A protein surface lined with carboxylates poses a chemical problem: these groups are well hydrated, and a binder that covers them must replace the water it displaces with suitable partners. The site considered here, on cyanate hydratase from Streptophytina, combines a glutamate-rich helix, its flanking loops and a stretch of β-strands bearing both aspartates and uncharged side chains. The binder is a nanobody of 117 residues, numbered sequentially along its chain. Nothing here comes from a binding measurement; every structure and every outcome is computed.

Target sequence: MEGGGGERAVGVVRRLMAAKAESRKSFSEIGEEAGLTNVYVAQLLRRQAQLKPETAPALRAAVPGLTDDLVALMMEPPFRSYHPDIVHEPAIYRLNEAVMHFGESIKEIINEEFGDGIMSAIDFYCSVDKVQGADGKDRVVVTFDGKYLPYSEQRSDHMMSRLTRKTS

Starting nanobody: QVQLVESGGGLVQAGGSLRLSCAASGITVSEYSMAWYRQDPGKQRALVARILRSGRTNYDDSVKGRFTISRDNAKNTVHLQMNSLKPEDTAVYYCNALHVSLRENYWGQGTQVTVSS

Predicted complex (target, then binder):
């Protein structure tokens, strides 16, 4: 049994990234071959997502260096985490600033078009795309596409689990 | 309105060649992963050749060295050059356009390829 999950996960991620490097493919190319978003490919190879059995054949075809033991490890539930210092990376903190600056407007539009609720980050798709702008220059498009989830009204007569009496 | 129209199929003798074409409208082929699939009666469609947005190509092992996929961005078309055809290449061939980020997956109507011995 692996001690400190972080240490084993780092070793596995290094091997997964080596397999990607050997393929000489980008995350986007692997994603196109396997039918996955480029961000999700990165999450799988960073052990931040679980590889499903039905997806494994396509991913292995795209990344031939994935050995049987790597695939088996990728199918285990991952320990999801991130380095707290990611907030100091300029590419990322500019995204955070955009969320903060536009956040009230975003929520108001969600209210108007959907209702009082959120966008799921579990039933969720994330991609990064390069597009050309009208001026001919490159643009970065980050897509967050998640299921709309309304807040539940917390009525006591709707509570399903804790107060169900066992009867026969 | 997205449309993929295949052409260039037909009957050919074993050892011959065909060139399949897929004319796209409503999308720009350079922005999609373009592919050719084949379908045998009673079976699911199987990948034959793919050209990624980067230009990287992939082929099924059975057609490597005989088939070539290419993309003509100016004419907005994708081609499959089929050389050294064998009777087992007989199938309906479909053009496919995939955009993973937009979750778009389009198919043509198919074109019949028949290779006689």
């Amino acid at each position: 049994m692996e001690g400190g999950g972080g240490e084993r996960a780092v070793g596995v991620v290094r091997r997964l990234m080596a397999a990607k490097a050997e393929s000489r493919k980008s995350f986007s190319e692997i994603g196109e071959e396997a039918g996955l978003t480029n961000v999700y490919v990165a999450q799988l190879l960073r052990r931040q997502a679980q590889l499903k059995p039905e997806t494994a054949p396509a991913l292995r075809a795209a990344v031939p260096g994935l050995t049987d033991d790597l695939v088996a490890l990728m199918m285990e539930p991952p320990f999801r985490s991130y380095h707290p210092d990611i907030v100091h990376e300029p590419a990322i903190y500019r995204l955070n600033e955009a969320v903060m600056h536009f956040g009230e407007s975003i929520k108001e539009i969600i209210n108007e078009e959907f209702g009082d609720g959120i966008m799921s980050a579990i039933d969720f798709y994330c991609s990064v795309d390069k597009v050309q702008g009208a001026d001919g220059k490159d643009r970065v498009v980050v897509t967050f596409d998640g299921k709309y989830l309304p807040y539940s009204e917390q009525r006591s007569d709707h509570m399903m689990s804790r107060l169900t009496r066992k009867t026969s | 309105q997205v449309q993929l129209v295949e052409s260039g199929g037909g009957l050919v003798q074993a050892g011959g060649s065909l060139r399949l074409s897929c004319a796209a409208s409503g999308i720009t082929v350079s922005e999609y992963s373009m592919a050719w699939y084949r379908q045998d009666p009673g079976k699911q469609r199987a990948l034959v050749a793919r050209i990624l947005r980067s230009g990287r190509t992939n082929y099924d092992d059975s057609v490597k060295g005989r088939f070539t996929i290419s993309r003509d961005n100016a004419k907005n078309t994708v081609h499959l050059q089929m050389n050294s055809l064998k009777p087992e290449d007989t199938a309906v061939y479909y053009c496919n356009a995939l955009h993973v980020s937009l979750r778009e997956n389009y198919w043509g109507q198919g074109t019949q390829v028949t290779v006689s011995s």

In the starting model, the nanobody's CDR2 lies along the target's helical E29, E32 and E33, helped by S33 of CDR1, while CDR3 reaches the target's G35–T37 loop and its strands. Each mutant is compared with the parent sequence, meaning the best design so far. Substitutions always refer to the nanobody.

The N58E/H99F mutant looks, in prediction, like a far worse binder than the parent sequence. N58 in CDR2 donates a hydrogen bond to the target's E33, and H99 in CDR3 only grazes the target's D129. The mutant cannot be placed reliably on the target. A glutamate facing E33 would plausibly turn a hydrogen bond into a repulsion, although F99 may share the blame.

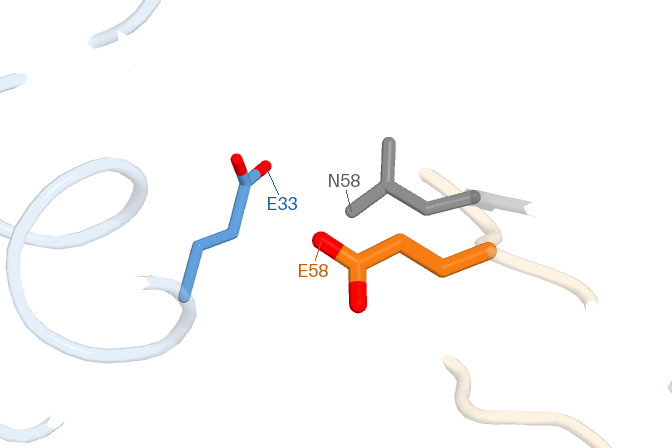
N58E beside the target's E33, with the old side chain in gray, the new one in orange and target residues in blue. The close-ups each come from a single predicted structure, whose polar contacts are dashed; only those that persist from model to model count as bonds in the text.

The T57L/S101G/L102Y mutant is predicted to engage the target more strongly than the parent sequence does. Position 57 in CDR2 makes no lasting contact with either side chain. In CDR3, G101 gives up the serine's hydrogen bonds to the target's S127 and D129, while Y102 brushes the target's D129, V131, V141 and T143, which leucine did not steadily reach. Glycine may let the loop settle differently as the ring approaches the strands, but their contributions cannot be separated. All three substitutions are carried forward.

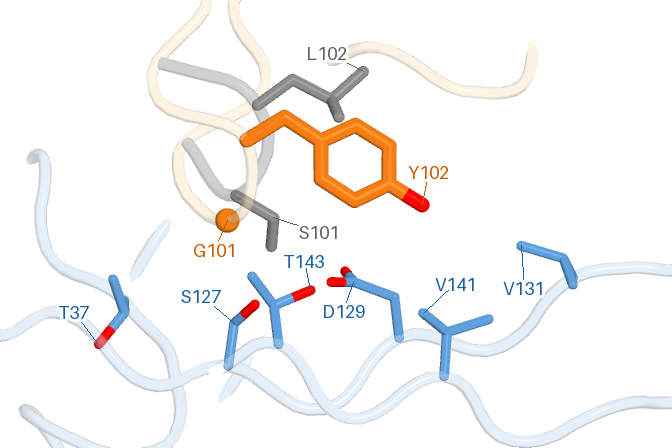
S101G and L102Y with the target's T37, S127, D129, V131, V141 and T143.

Should S33M be made, recognition of the target is expected to deteriorate sharply. The small CDR1 serine rests against the target's E32, and with methionine there the model finds no dependable binding mode. The contacts do not explain so large a loss, and the parent sequence keeps its serine.

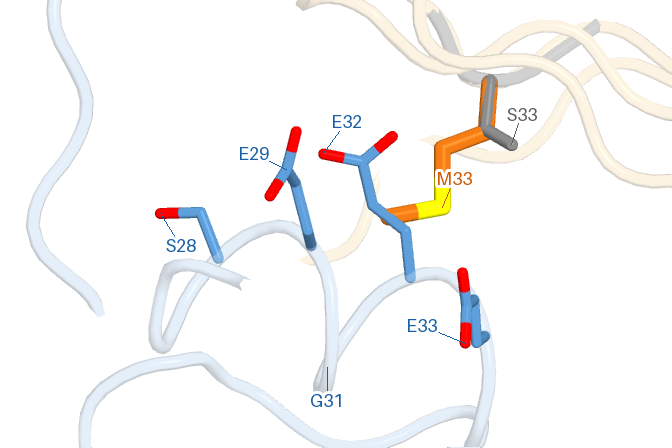
S33M, overlaid on the earlier design's pose, near the target's S28, E29, G31, E32 and E33.

The E104L mutant, set against the parent sequence, is a stronger predicted binder. Neither side chain at this CDR3 position stays in touch with the target, so no direct contact accounts for the gain. Removing a negative charge may ease the approach to an acidic surface, or leucine may favor a useful loop shape. L104 joins the parent sequence.

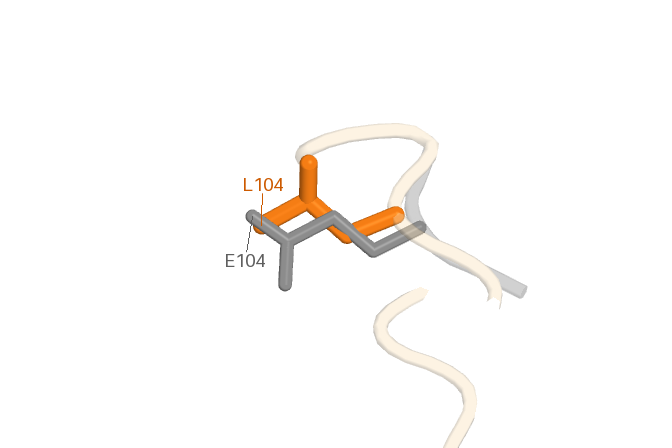
E104L, with no target residue close enough to be drawn.

Carrying L52H/R103Y, the nanobody forms a modelled interaction much weaker than that of the parent sequence. L52 in CDR2 nestles against the target's E29, E32 and E33, while R103 in CDR3 leans on the target's Y125 and forms a salt bridge with D145. The mutant has no well-defined position on the target. Histidine may fit poorly where leucine covers the glutamates' nonpolar stems, and tyrosine cannot supply the ion pair, but either change could be responsible.

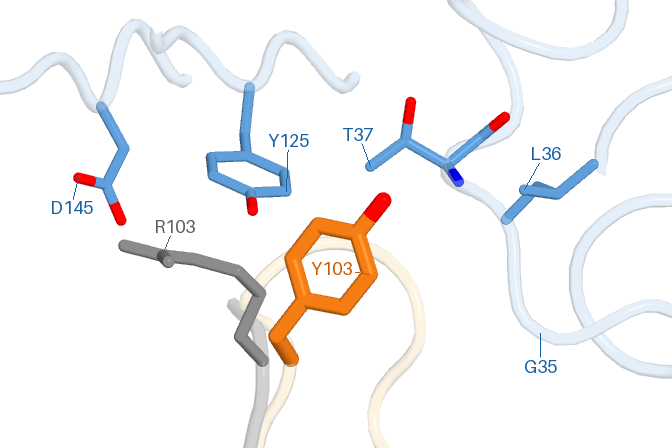
R103Y, overlaid on the earlier design's pose, with the target's G35, L36, T37, Y125 and D145.

Between the S33A/R50K/R53A mutant and the parent sequence, the better predicted binder is the parent, by a wide margin. S33 touches the target's E32, and R50 in CDR2 sits at the edge of E32 and E33. R53 does more: it lies against E32, hydrogen-bonds to it through the backbone, and forms salt bridges with both E32 and D129, linking the target's helix to its strands. No convincing complex emerges for the mutant. Losing that link is the likeliest cause, though it is not tested alone.

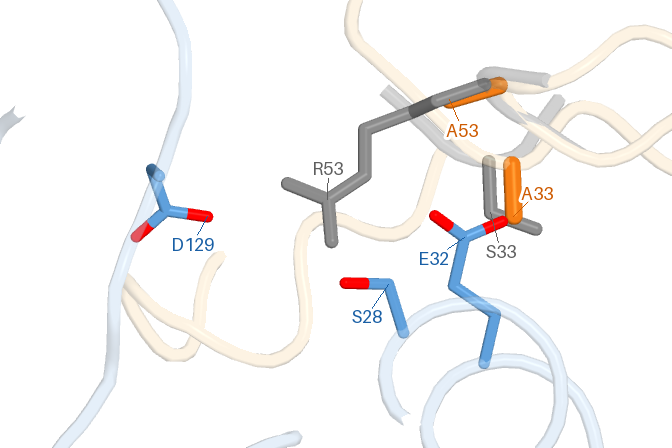
R53A and S33A with the target's S28, E32 and D129.

The S33R/V100Y/R103L mutant looks like a much poorer binder than the parent sequence in the calculations. Its placement is uncertain, so only the old contacts can be read: S33 on the target's E32, V100 of CDR3 on G35 and L36, and R103 on Y125 and D145. Tyrosine may be too large where valine sits close to the target's loop, and leucine cannot pair with D145. An added arginine near E32 does not rescue this combination.

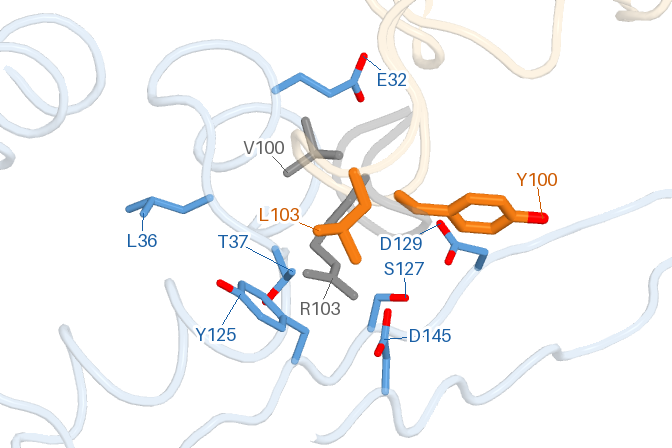
V100Y and R103L, overlaid on the earlier design's pose, with the target's E32, L36, T37, Y125, S127, D129 and D145.

The S33M/Y102W mutant is computed to engage the target more strongly than the parent sequence does. Where tyrosine only skimmed the strands, W102 lies against the target's V131 and T143 and makes hydrogen bonds to D129 and T143. An indole offers a broad nonpolar face along with an NH donor, which seems well suited to this mixed patch. M33 keeps the contact with the target's E32, and the nanobody's R50 now settles against E33.

Both substitutions are carried forward, although S33M alone fared very badly earlier. Its effect appears to depend on its surroundings, which now include W102 and L104, and this gain does not show that methionine itself helps.

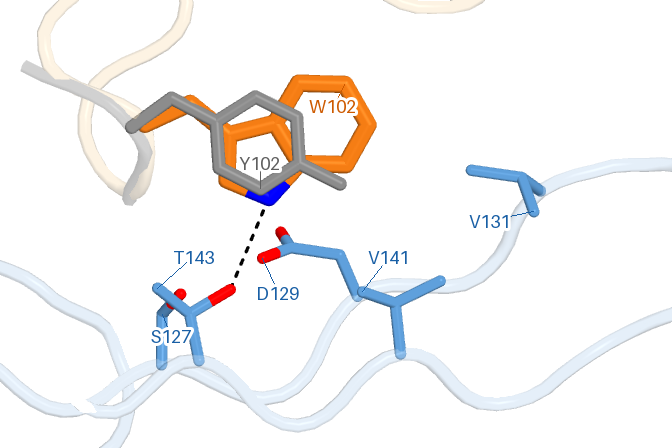
Y102W with the target's S127, D129, V131, V141 and T143.

Should E31D/L57T/W102L be introduced, predicted recognition of the target will deteriorate. In CDR1, D31 loses the glutamate's faint contact with the target's V131 and Q132, and position 57 remains out of contact. L102 only grazes the target's T143, without the hydrogen bonds or the cover over V131 that tryptophan provides. That loss is the most plausible explanation, and the parent sequence is retained.

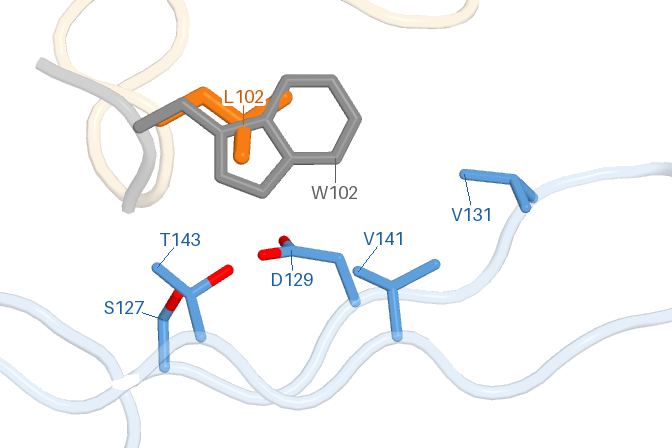
W102L with the target's S127, D129, V131, V141 and T143.

The L52D mutant, set against the parent sequence, is a far weaker binder in the model, which no longer settles on a binding mode. This single substitution shows that position 52 matters. Aspartate removes leucine's nonpolar contact with the target's E29, E32 and E33 and would place a negative charge among them. Since the histidine-bearing mutant also fared badly, poor packing may count as well as repulsion.

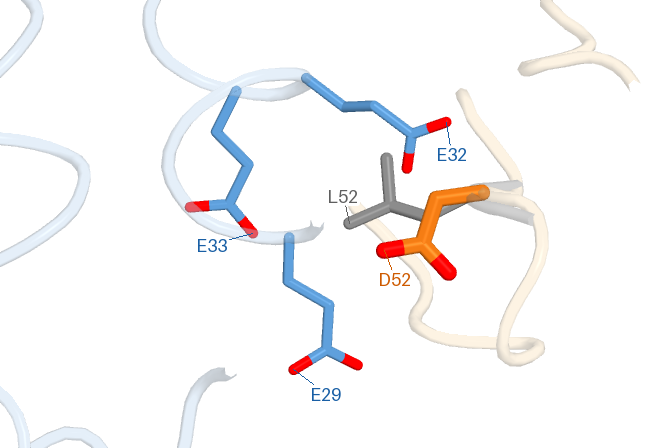
L52D, overlaid on the earlier design's pose, with the target's E29, E32 and E33.

Carrying R53G/N58F, the nanobody is expected to interact much more weakly than the parent sequence does, and its docking becomes unreliable. Glycine cannot reproduce R53's salt bridges to the target's E32 and D129, and phenylalanine cannot donate N58's hydrogen bond to E33. Two polar anchors disappear together, so their shares of the loss are unknown.

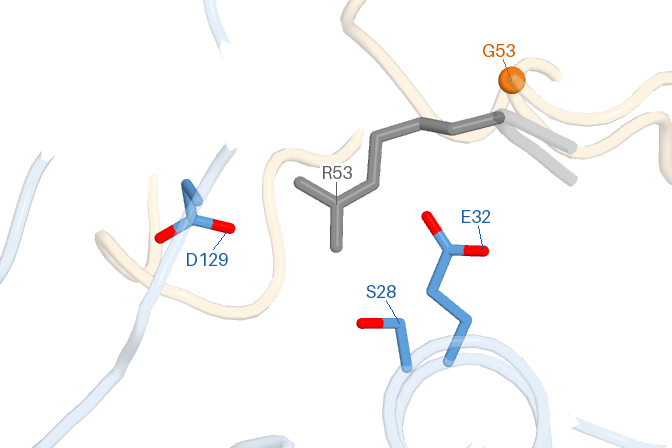
R53G, overlaid on the earlier design's pose, with the target's S28, E32 and D129.

Between the E31Q/R56D mutant and the parent sequence, the calculations strongly favor the parent. Q31 touches the target's V131 and Q132 as lightly as glutamate does. In CDR2, however, R56 hydrogen-bonds to the backbone of the target's R24, lies along K25 and E29, and forms a salt bridge with E29. D56 instead brings a like charge close to E29, and the hydrogen bond from the nanobody's W102 to T143 also disappears. The charge reversal probably dominates, with effects that reach across the interface.

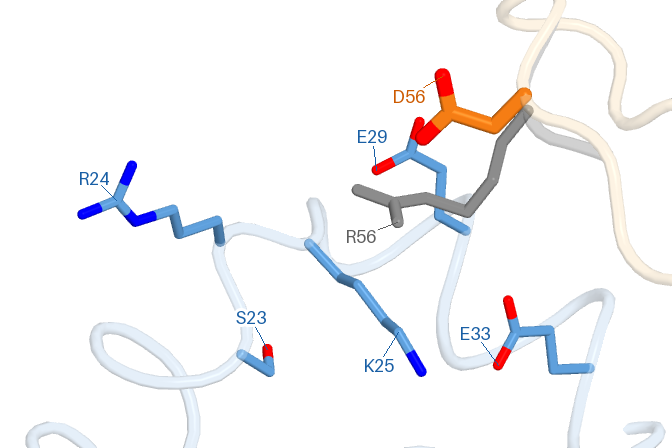
R56D with the target's S23, R24, K25, E29 and E33.

The R103G mutant looks like neither a better nor a worse predicted binder than the parent sequence. Glycine gives up the contact with the target's Y125 and the salt bridge with D145, and W102 loses its packing against V131. The contacts do not explain why this costs so little; perhaps the ion pair only just repays its desolvation. The result suggests that the earlier mutants replacing R103 suffered from their other substitutions, or from what took its place. With no gain, R103 stays.

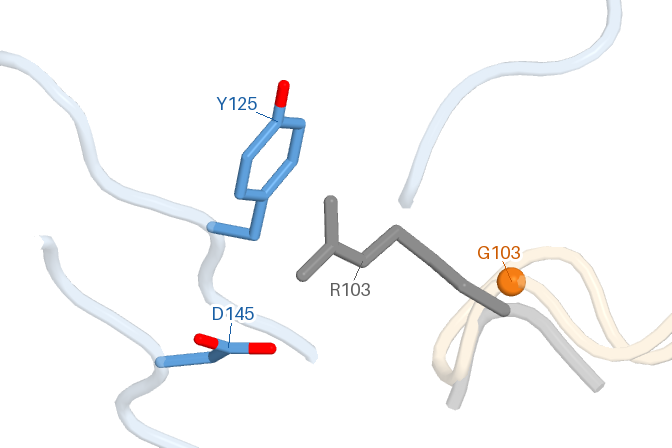
R103G with the target's Y125 and D145.

The L52P/N58I/V100S mutant is predicted to engage the target far less strongly than the parent sequence does, and no trustworthy complex is obtained. Proline may distort CDR2 where L52 meets the target's glutamates, isoleucine cannot hydrogen-bond to E33 as N58 does, and serine offers less nonpolar surface than V100 to E32, G35 and L36. Any of these could contribute.

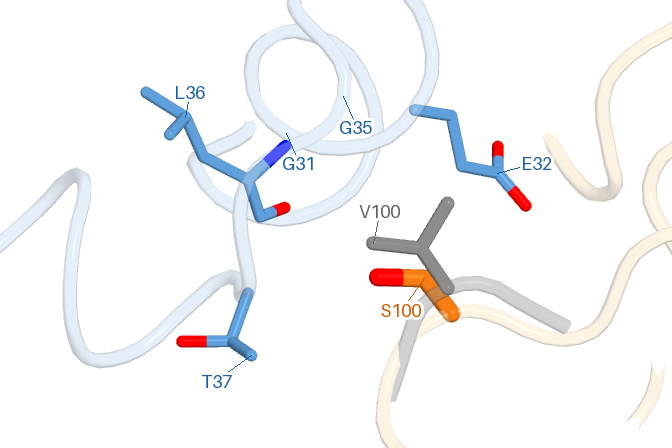
V100S, overlaid on the earlier design's pose, with the target's G31, E32, G35, L36 and T37.

Should S54N/R56D be made, modelled recognition of the target will deteriorate greatly. Both CDR2 residues normally hold the target's E29, S54 through a hydrogen bond and R56 through a salt bridge. The mutant's position on the target is unresolved. As both mutants containing D56 do very poorly, repulsion from E29 is a reasonable inference, while the effect of N54 remains open.

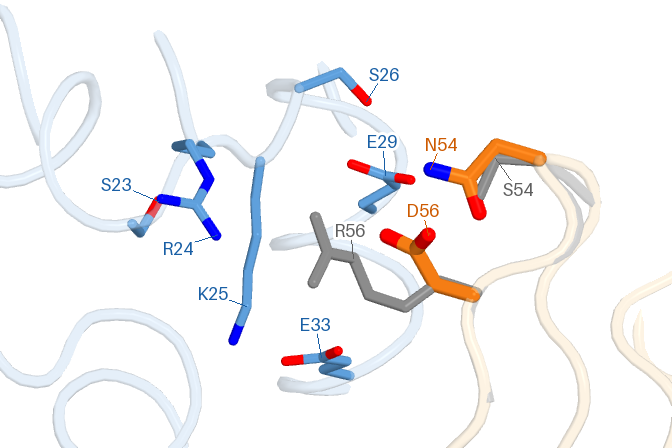
R56D and S54N, overlaid on the earlier design's pose, with the target's S23, R24, K25, S26, E29 and E33.

The E31L/W102R mutant, set against the parent sequence, is a weaker predicted binder. L31 trades a light touch on the target's V131 and Q132 for one on K130. R102 gains a salt bridge with the target's D129 but lacks tryptophan's contacts with V131 and T143. Together with the leucine mutant, this suggests that covering the strands is worth more here than an added ion pair, although position 31 changes in both cases.

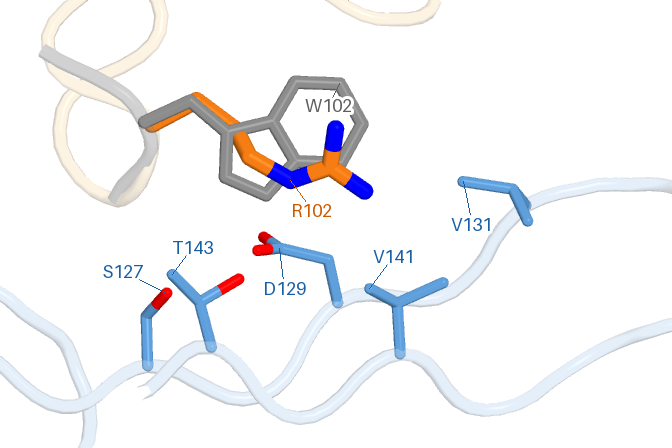
W102R with the target's S127, D129, V131, V141 and T143.

The best design overall is the parent sequence established by S33M/Y102W. It differs from the starting nanobody by S33M/T57L/S101G/L102W/E104L, is predicted to bind far better, and has a confidently modelled interface.

Final nanobody: QVQLVESGGGLVQAGGSLRLSCAASGITVSEYMMAWYRQDPGKQRALVARILRSGRLNYDDSVKGRFTISRDNAKNTVHLQMNSLKPEDTAVYYCNALHVGWRLNYWGQGTQVTVSS

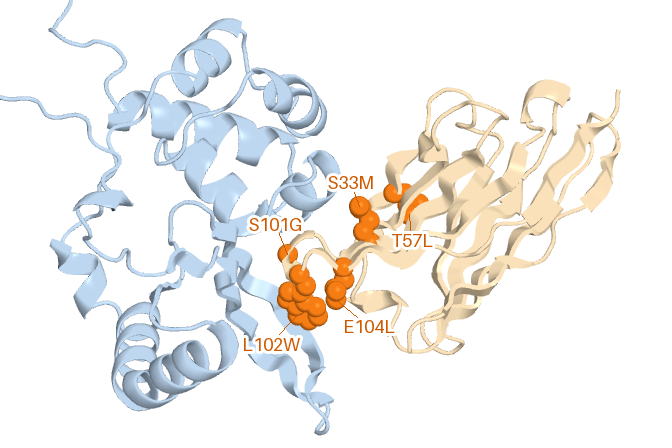
The whole final complex, with the target in pale blue, the nanobody in pale orange and side chains that differ from the start as orange spheres.

For this target, the predictions favor a CDR2 that meets the acidic helix with positive charges and hydrogen-bond donors: R53 spanning the target's E32 and D129, R56 and S54 holding E29, and N58 and R50 addressing E33, with nonpolar L52 lying among the glutamates. Of these, only L52 is tested by a single substitution. In CDR3 they favor a compact nonpolar residue at 100 against the target's G35 and L36, and tryptophan at 102 to cover V131 and T143 while hydrogen-bonding to the strands. Leucine is preferred over glutamate at 104, the salt bridge from R103 appears dispensable, and methionine at 33 is tolerated only in some contexts. The predictions argue against acidic side chains at 52, 56 and probably 58, against stripping away the CDR2 arginines, and against assuming that a new salt bridge will make up for a well-fitted aromatic ring.